Design review of an antibody Fv against a Pseudomonas antibiotic biosynthesis monooxygenase

The target was an antibiotic biosynthesis monooxygenase from Pseudomonas, or possibly one domain of it. The site was a mostly helical surface with both acidic and hydrophobic side chains.

Target sequence: MTSFEEFRATSHELLKELDAATIKMMMLVSAKEVSGPFWEDAAQRHHDAVDAWHSFLNIPTDFAANSPLP

Starting Fv: VH: EVQLVESGGGLVQPGGSLRLSCAASGFTFSSYSMNWVRQAPGKGLEWVSWIRGSGITIYYADSVKGRFTISRDNAKNSLSLQMNSLRDEDTAVYYCARGGGRTSFGVMDVWGQGTTVTVSS VL: DIQMTQSPSSVSASVGDRVTITCRASQGYYGRLAWYQQKPGKAPKFLIYAYGIRASGVPSRFSGSGSGTDFTLTISSLQPEDFATYYCLQIYSKPYTFGGGTKVEIK

The predicted pose of the binder on its target:
Amino acid sequence: MTSFEEFRATSHELLKELDAATIKMMMLVSAKEVSGPFWEDAAQRHHDAVDAWHSFLNIPTDFAANSPLP
Amino acid sequence: EVQLVESGGGLVQPGGSLRLSCAASGFTFSSYSMNWVRQAPGKGLEWVSWIRGSGITIYYADSVKGRFTISRDNAKNSLSLQMNSLRDEDTAVYYCARGGGRTSFGVMDVWGQGTTVTVSS
Amino acid sequence: DIQMTQSPSSVSASVGDRVTITCRASQGYYGRLAWYQQKPGKAPKFLIYAYGIRASGVPSRFSGSGSGTDFTLTISSLQPEDFATYYCLQIYSKPYTFGGGTKVEIK
Repeated sequence: MTSFEEFRATSHELLKELDAATIKMMMLVSAKEVSGPFWEDAAQRHHDAVDAWHSFLNIPTDFAANSPLP
Repeated sequence: EVQLVESGGGLVQPGGSLRLSCAASGFTFSSYSMNWVRQAPGKGLEWVSWIRGSGITIYYADSVKGRFTISRDNAKNSLSLQMNSLRDEDTAVYYCARGGGRTSFGVMDVWGQGTTVTVSS
Repeated sequence: DIQMTQSPSSVSASVGDRVTITCRASQGYYGRLAWYQQKPGKAPKFLIYAYGIRASGVPSRFSGSGSGTDFTLTISSLQPEDFATYYCLQIYSKPYTFGGGTKVEIK
């Protein structure tokens, strides 16, 4: 597997999780369930997904035109 | 001061059960995921289990899945690990460790001093 | 599951030496790696997240670098208090996995 293939696969998985976490929060907002343990779980999941994506963006790569900062 | 204190370790026979506890203080416990990590004598670190701050989402290492149960009581600021069907290879020092919160990047940044579990005939 | 291959398993070094420890993941873990220091009889201590986010109080002689699946921890000038065992940890996906550890010993 080339490093580009690993970059692409990781990007896909991280963005997929971020999207799923966002959707879960949107569903809870629509249901007016913006407190309690299910809301806290969804909010913490979303925070983790954003953190994972941000960390990914800061990795130097040989093939990314807009490489993450060092 | 942020502090984690494990308790409940001891000597137990194979097939036995033991419940570990971790008392947390100095931070908003419910905002942080929590981990159990173990270290067999003379060996490296092995991640055991993780629980999100809410208490709803849980993960286990394959080696303990089905035998160990992680739980938390956010009203009492306590983390627990119920260990059933213990085996010789479960002998280790068990650490609780604070995981990710709002700004912590998901790292295990605060650790307890550990509690020792010995599984021996 | 992501396997972490840490090398070397041990290194003998003198005060003032540059020490480099490497972790290689079996697949991408892109920036979600942490380094820990452990002294005998003590709990691990968090050192560095990703490429350079140091824990509070960690000296600047500790640095991280890497790309793709390869990450390194570098101690630019080894001090007496740095003799310890070092672990990498991937926190990209559950199950979280530690490297096998690197014992840094006095020569």

HC and LC mark the binder's heavy and light chains, and residues without either tag belong to the target. Numbering is sequential along each chain. Every structure and outcome here was computed, and none was measured in a laboratory.

At the start, CDR-H2 gripped Asp41 and Gln44, while LC Tyr30 lay against a patch including Phe7, Phe56 and Ile59. Each step was compared with the incumbent, the best design so far, and only improvements were carried forward.

Step 1, HC I56H, was predicted to be strongly deleterious. The CDR-H2 isoleucine had rested against Pro37, Phe38 and Asp41, and with histidine no reliable pose emerged. The proline and phenylalanine rings probably suit an aliphatic partner better than a polar imidazole.

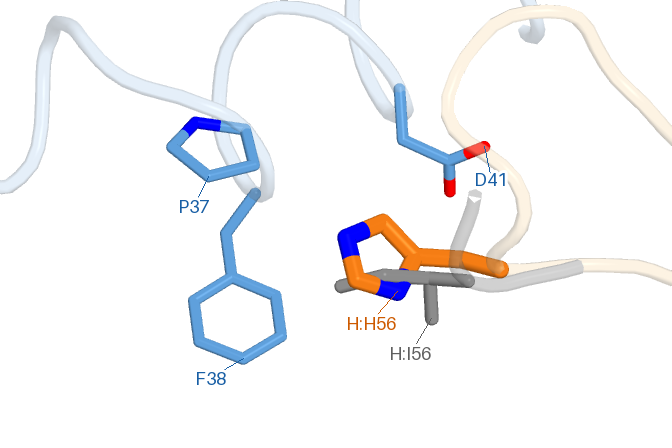
HC I56H beside Pro37, Phe38 and Asp41, with the old side chain gray, the new one orange and target residues blue. The close-ups each come from a single predicted structure, whose polar contacts are dashed; a bond that most other predictions lack is treated as absent in the text.

In step 2, HC S31Q + HC T103P + LC Y30F, predicted affinity rose, and the variant became the incumbent. HC Gln31 in CDR-H1 grazed Gln44 as serine had, while HC Pro103 in CDR-H3 gave up a faint contact with His47. LC Phe30 in CDR-L1 kept most of the tyrosine's packing and added a backbone hydrogen bond to Thr10. HC Gly101 and HC Arg102 lost their backbone bonds to His47. No single mutation could be credited.

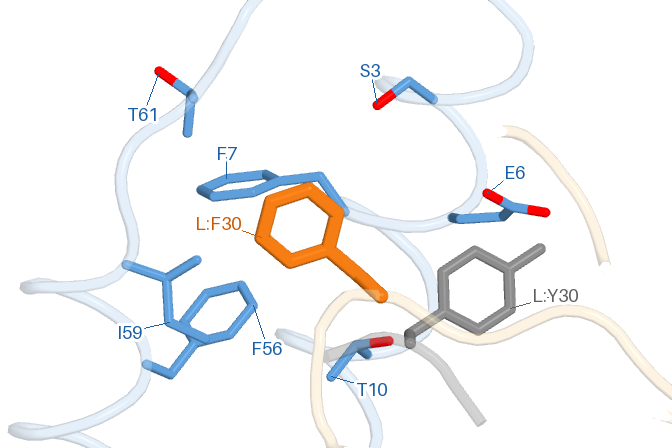
LC Y30F with Ser3, Glu6, Phe7, Thr10, Phe56, Ile59 and Thr61, the old binder overlaid on the new pose.

LC I53N, in step 3, was predicted to be neutral. Neither side chain at this CDR-L2 position engaged the target consistently, which may explain why the change in polarity mattered little.

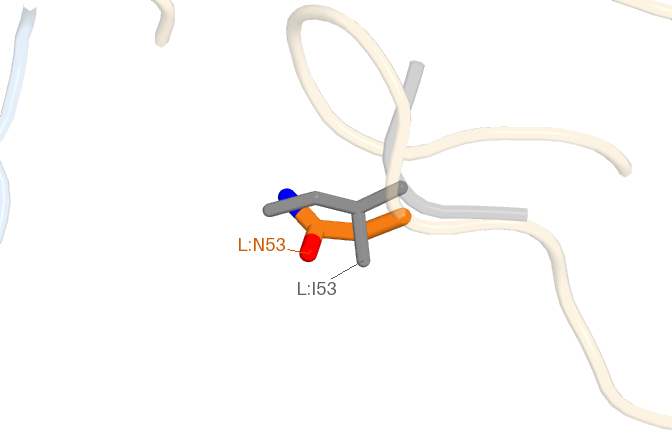
LC I53N, the old binder overlaid on the new pose, with no target residue near enough to draw.

Step 4 combined LC Y29L + LC R32F + LC I53N, and predicted affinity fell. In CDR-L1, LC Phe32 packed against Leu14, Ala52 and Phe56, where arginine had only skimmed the first two. LC Leu29 lost the tyrosine's light contacts with Glu6 and Thr10, and LC Asn53 stayed unengaged. The pose shifted, bonding the HC Pro103 backbone to Ser55 and bringing HC Phe105 onto Ala52, so added contacts did not guarantee a better design.

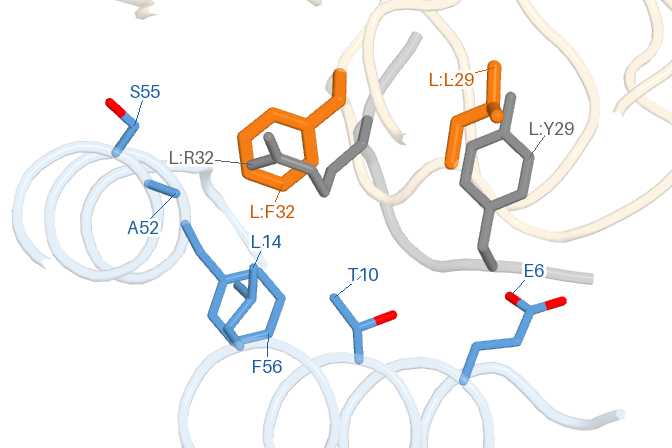
LC R32F and LC Y29L with Glu6, Thr10, Leu14, Ala52, Ser55 and Phe56.

With HC R52Q in step 5, predicted affinity was far lower. This CDR-H2 arginine had formed salt bridges with Asp41 and Asp48 and lain along Gln44 and Arg45. The variant could not be placed with confidence, probably because the shorter, uncharged glutamine cannot bridge those carboxylates.

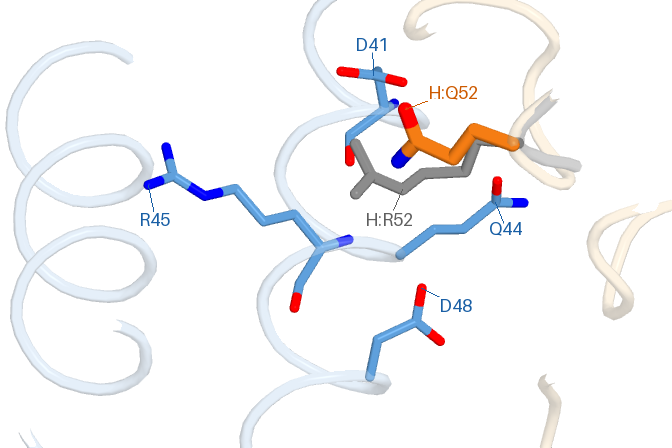
HC R52Q overlaid on the earlier pose, with Asp41, Gln44, Arg45 and Asp48.

Step 6, LC Y29L alone, was predicted to impair binding. Again the glancing contacts with Glu6 and Thr10 disappeared and the pose moved. This mutation may therefore have contributed to the loss in step 4.

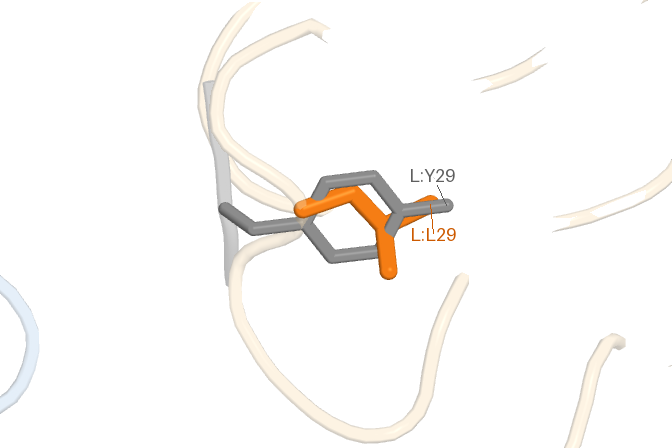
LC Y29L, the old binder overlaid on the new pose, with no target residue in drawing range.

For LC G28H in step 7, the predicted effect was negative. A marginal CDR-L1 contact with Glu6 gave way to one with Met1, the pose shifted, and HC Thr57 lost its backbone hydrogen bond to Asp41. Glycine may allow a loop shape that keeps both chains seated.

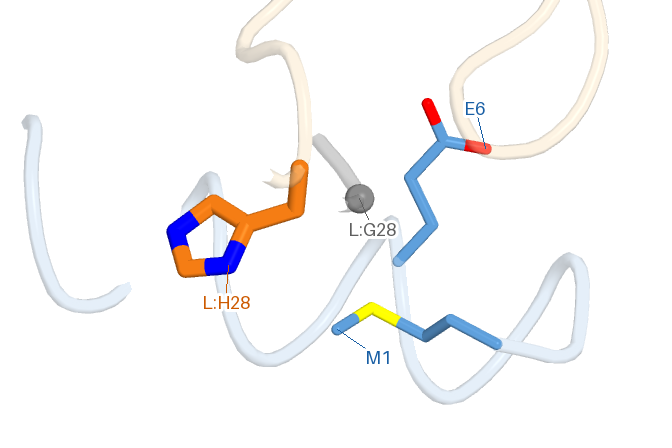
LC G28H with Met1 and Glu6.

Step 8, HC G53Q + HC R102Q + HC F105Q, was predicted to impair binding severely. The HC Gly53 backbone had bonded to Gln44, while in CDR-H3, HC Arg102 had brushed His47 and HC Phe105 had brushed Asp51 and Ser55. No dependable pose remained, and this step alone could not apportion the damage.

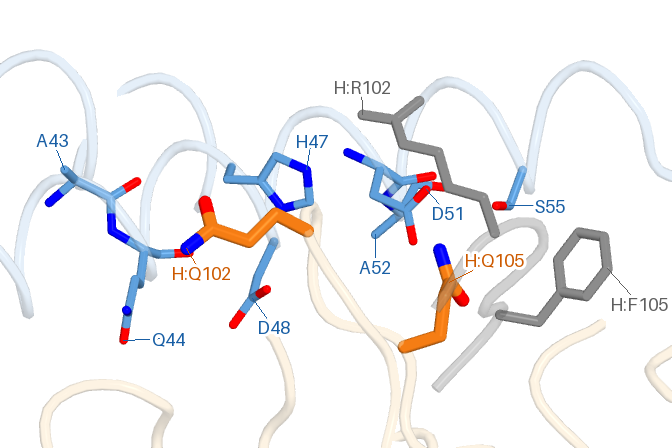
HC F105Q and HC R102Q overlaid on the earlier pose, with Ala43, Gln44, His47, Asp48, Asp51, Ala52 and Ser55.

In step 9, LC Y29N, predicted affinity was lower. Asparagine lost touch with Glu6 and Thr10, although HC Arg102 gained packing against His47. Since both a polar and an aliphatic replacement fared worse, the tyrosine ring may help support CDR-L1.

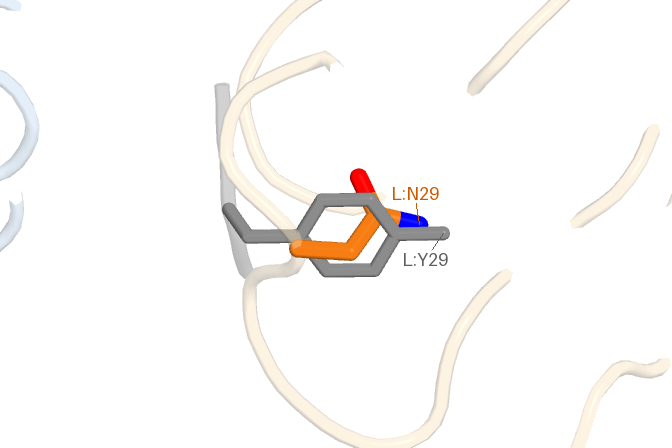
LC Y29N, the old binder overlaid on the new pose, with no target residue close enough to show.

Step 10 isolated HC G53Q, and predicted affinity fell sharply. Glutamine packed against Gln44, but the backbone bonds to that residue from this position and HC Ser30 were lost, as was HC Ser54's contact with Glu40. New packing of HC Arg102 against His47 did not compensate. A side chain here probably keeps the backbone from approaching Gln44, which could also account for step 8.

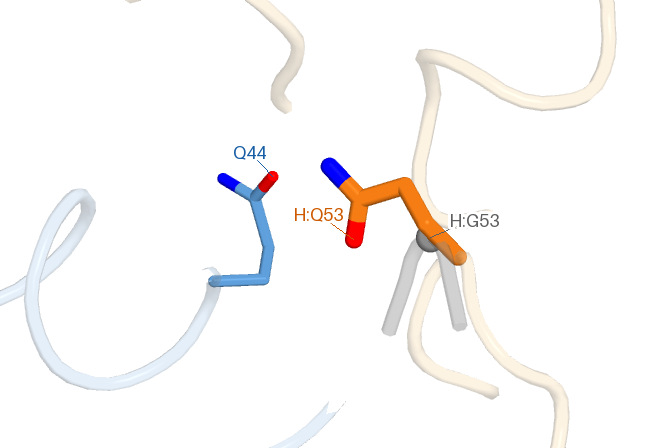
HC G53Q with Gln44.

HC S104F, in step 11, was predicted to be beneficial and joined the incumbent. The residue itself merely traded a faint contact with Asp51 for one with Ser55. Nearby, however, HC Arg102 gained a salt bridge to Asp51 and packed against Asp51 and His54. The benefit may have been indirect, with the bulky ring rearranging CDR-H3.

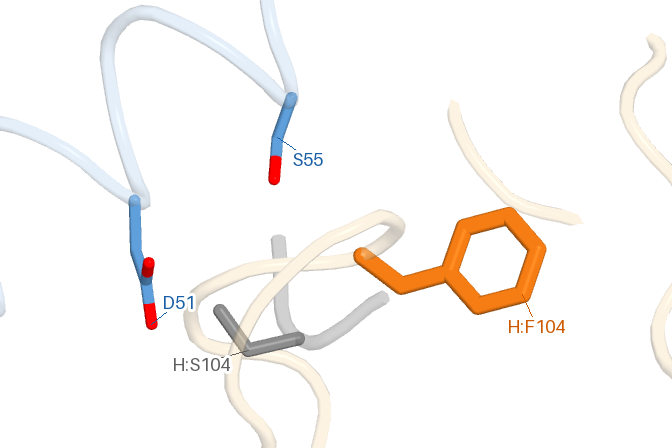
HC S104F with Asp51 and Ser55.

For step 12, HC G53M, the predicted effect was strongly negative. Where glycine had bonded to Gln44 through its backbone, methionine left no credible pose. With both glutamine and methionine disfavored, bulk seemed a likelier problem than polarity.

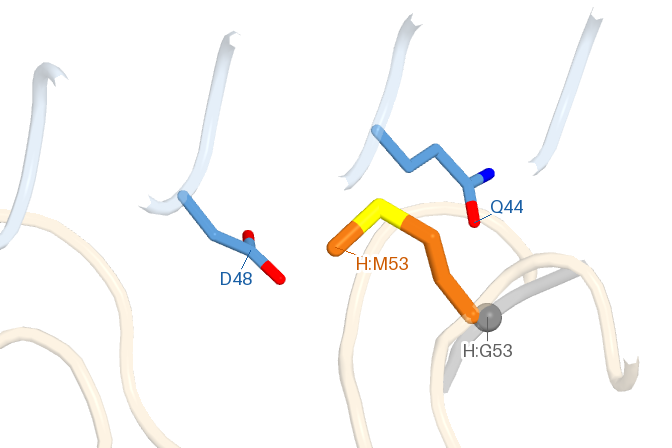
HC G53M overlaid on the earlier pose, with Gln44 and Asp48.

In step 13, HC T57N, predicted affinity fell steeply. This CDR-H2 threonine had hydrogen-bonded to Asp41 through both backbone and side chain, and the variant's placement was uncertain. Asparagine can also donate hydrogen bonds, but its amide probably could not match the hydroxyl's geometry.

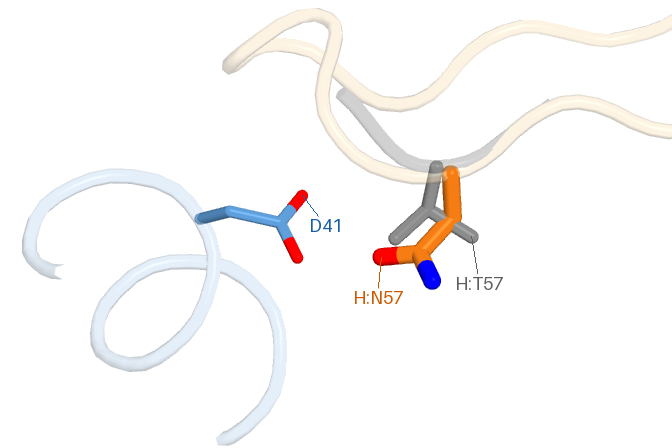
HC T57N overlaid on the earlier pose, with Asp41.

Step 14, LC I53Y, was predicted to be deleterious. By now the isoleucine packed against Ile59. Tyrosine instead lay against Asn58 and hydrogen-bonded to its backbone, apparently a poor exchange for the aliphatic contact.

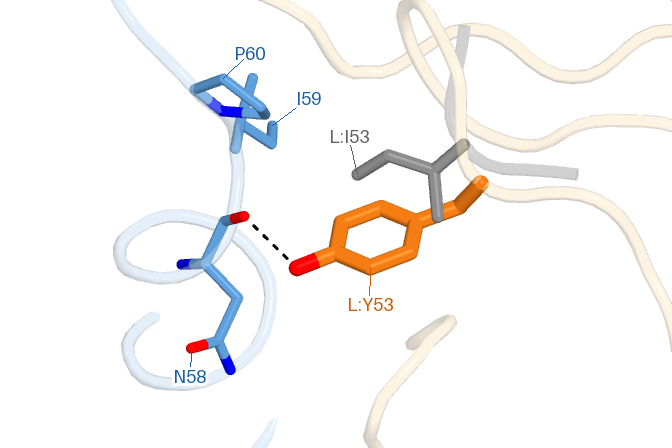
LC I53Y with Asn58, Ile59 and Pro60.

With LC F30W in step 15, predicted affinity was essentially unchanged. Tryptophan kept the phenylalanine's contacts, including Phe7, Phe56 and Ile59, and added packing against Ser3 and Thr10. The smaller ring seemed to cover the useful surface already.

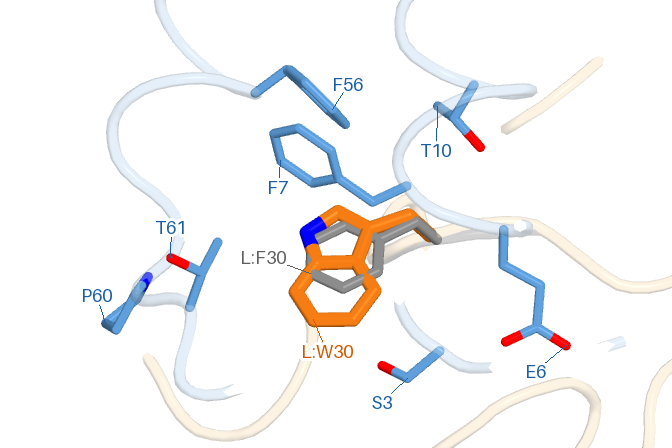
LC F30W with Ser3, Glu6, Phe7, Thr10, Phe56, Pro60 and Thr61.

Step 16, LC R32F alone, was predicted to improve binding and gave a new incumbent. Arginine had packed only against Leu14, whereas phenylalanine also reached Thr10, Ala52 and Phe56. Elsewhere, LC Ile53 met Pro60 and the LC Gly68 backbone bonded to Ser3. This largely nonpolar patch probably suits a ring better than a charge, a benefit that LC Y29L or the earlier background may have masked in step 4.

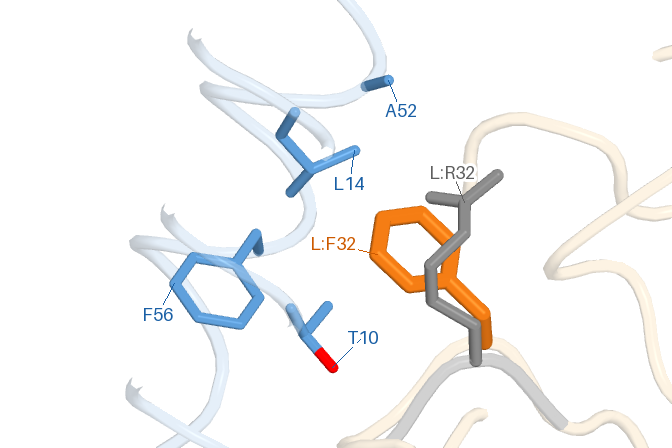
LC R32F with Thr10, Leu14, Ala52 and Phe56.

LC F30Y, in step 17, was predicted to be neutral, so phenylalanine stayed. Tyrosine kept the existing contacts and added Ser3 and Phe63, while LC Gly68 lost its bond to Ser3. This hinted that removing the hydroxyl had not driven the gain in step 2, although the background had since changed.

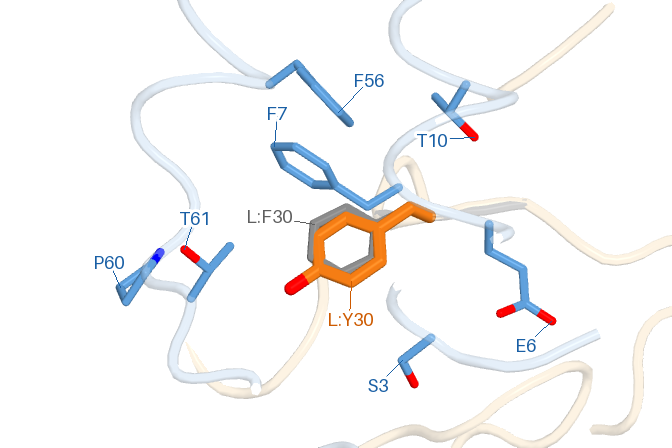
LC F30Y with Ser3, Glu6, Phe7, Thr10, Phe56, Pro60 and Thr61.

In step 18, HC S54E + HC F105H + LC F30R, predicted affinity was much lower. HC Glu54 lost the serine's hydrogen bonds to Asp41 and Gln44 and put a negative charge beside Glu40 and Asp41. HC His105 still packed against Asp48, Asp51 and Ala52 but lost the backbone bond to Ser55. LC Arg30 left the hydrophobic patch and only grazed Thr10. Backbone bonds from HC Arg102 to Asp51 and LC Gly68 to Ser3 also went, as did LC Ile53's contact with Ile59. Charge repulsion and lost aromatic packing were plausible causes, but neither was isolated.

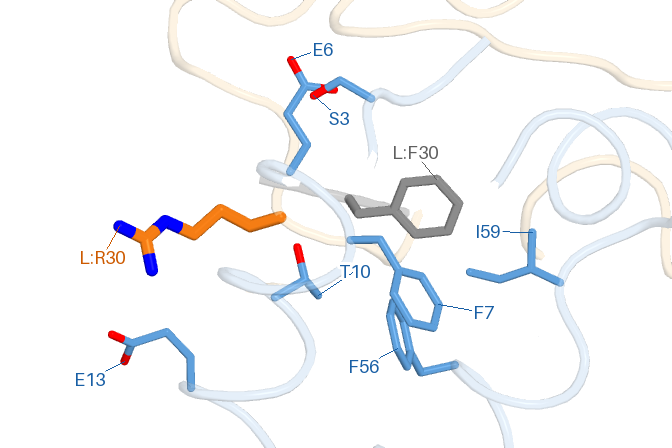
LC F30R with Ser3, Glu6, Phe7, Thr10, Glu13, Phe56 and Ile59.

The best design was the incumbent from step 16, carrying HC S31Q + HC T103P + HC S104F + LC Y30F + LC R32F. Its predicted affinity was far higher than that of the start, and its interface was modelled with confidence.

Final Fv: VH: EVQLVESGGGLVQPGGSLRLSCAASGFTFSQYSMNWVRQAPGKGLEWVSWIRGSGITIYYADSVKGRFTISRDNAKNSLSLQMNSLRDEDTAVYYCARGGGRPFFGVMDVWGQGTTVTVSS VL: DIQMTQSPSSVSASVGDRVTITCRASQGYFGFLAWYQQKPGKAPKFLIYAYGIRASGVPSRFSGSGSGTDFTLTISSLQPEDFATYYCLQIYSKPYTFGGGTKVEIK

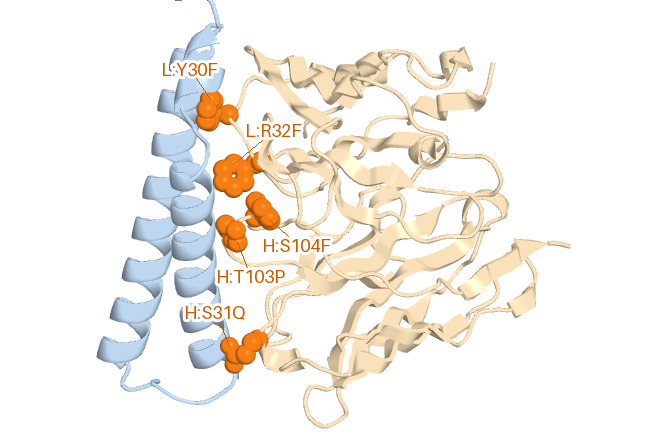
The final complex, with the target pale blue, the binder pale orange and side chains that differ from the start as orange spheres.

Against this target, the predictions favored a precise polar grip around Asp41 and Gln44. That meant a positive HC Arg52 reaching Asp41 and Asp48, no side chain at HC Gly53, aliphatic HC Ile56 against Pro37 and Phe38, and a small hydroxyl at HC Thr57 and probably HC Ser54. In CDR-H3, they favored HC Phe104, in a loop that paired HC Arg102 with Asp51 and laid HC Phe105 against the helix.

On the hydrophobic side, they favored LC Phe32 against Leu14, Ala52 and Phe56, and an aromatic at LC position 30, where phenylalanine, tyrosine and tryptophan were comparable. LC Gly28 and LC Tyr29 were worth keeping despite their sparse contacts, and isoleucine beat tyrosine at LC position 53. Above all, the predictions argued against adding bulk at HC Gly53, removing the charge of HC Arg52 or otherwise disturbing CDR-H2, where every variant tried had far lower predicted affinity.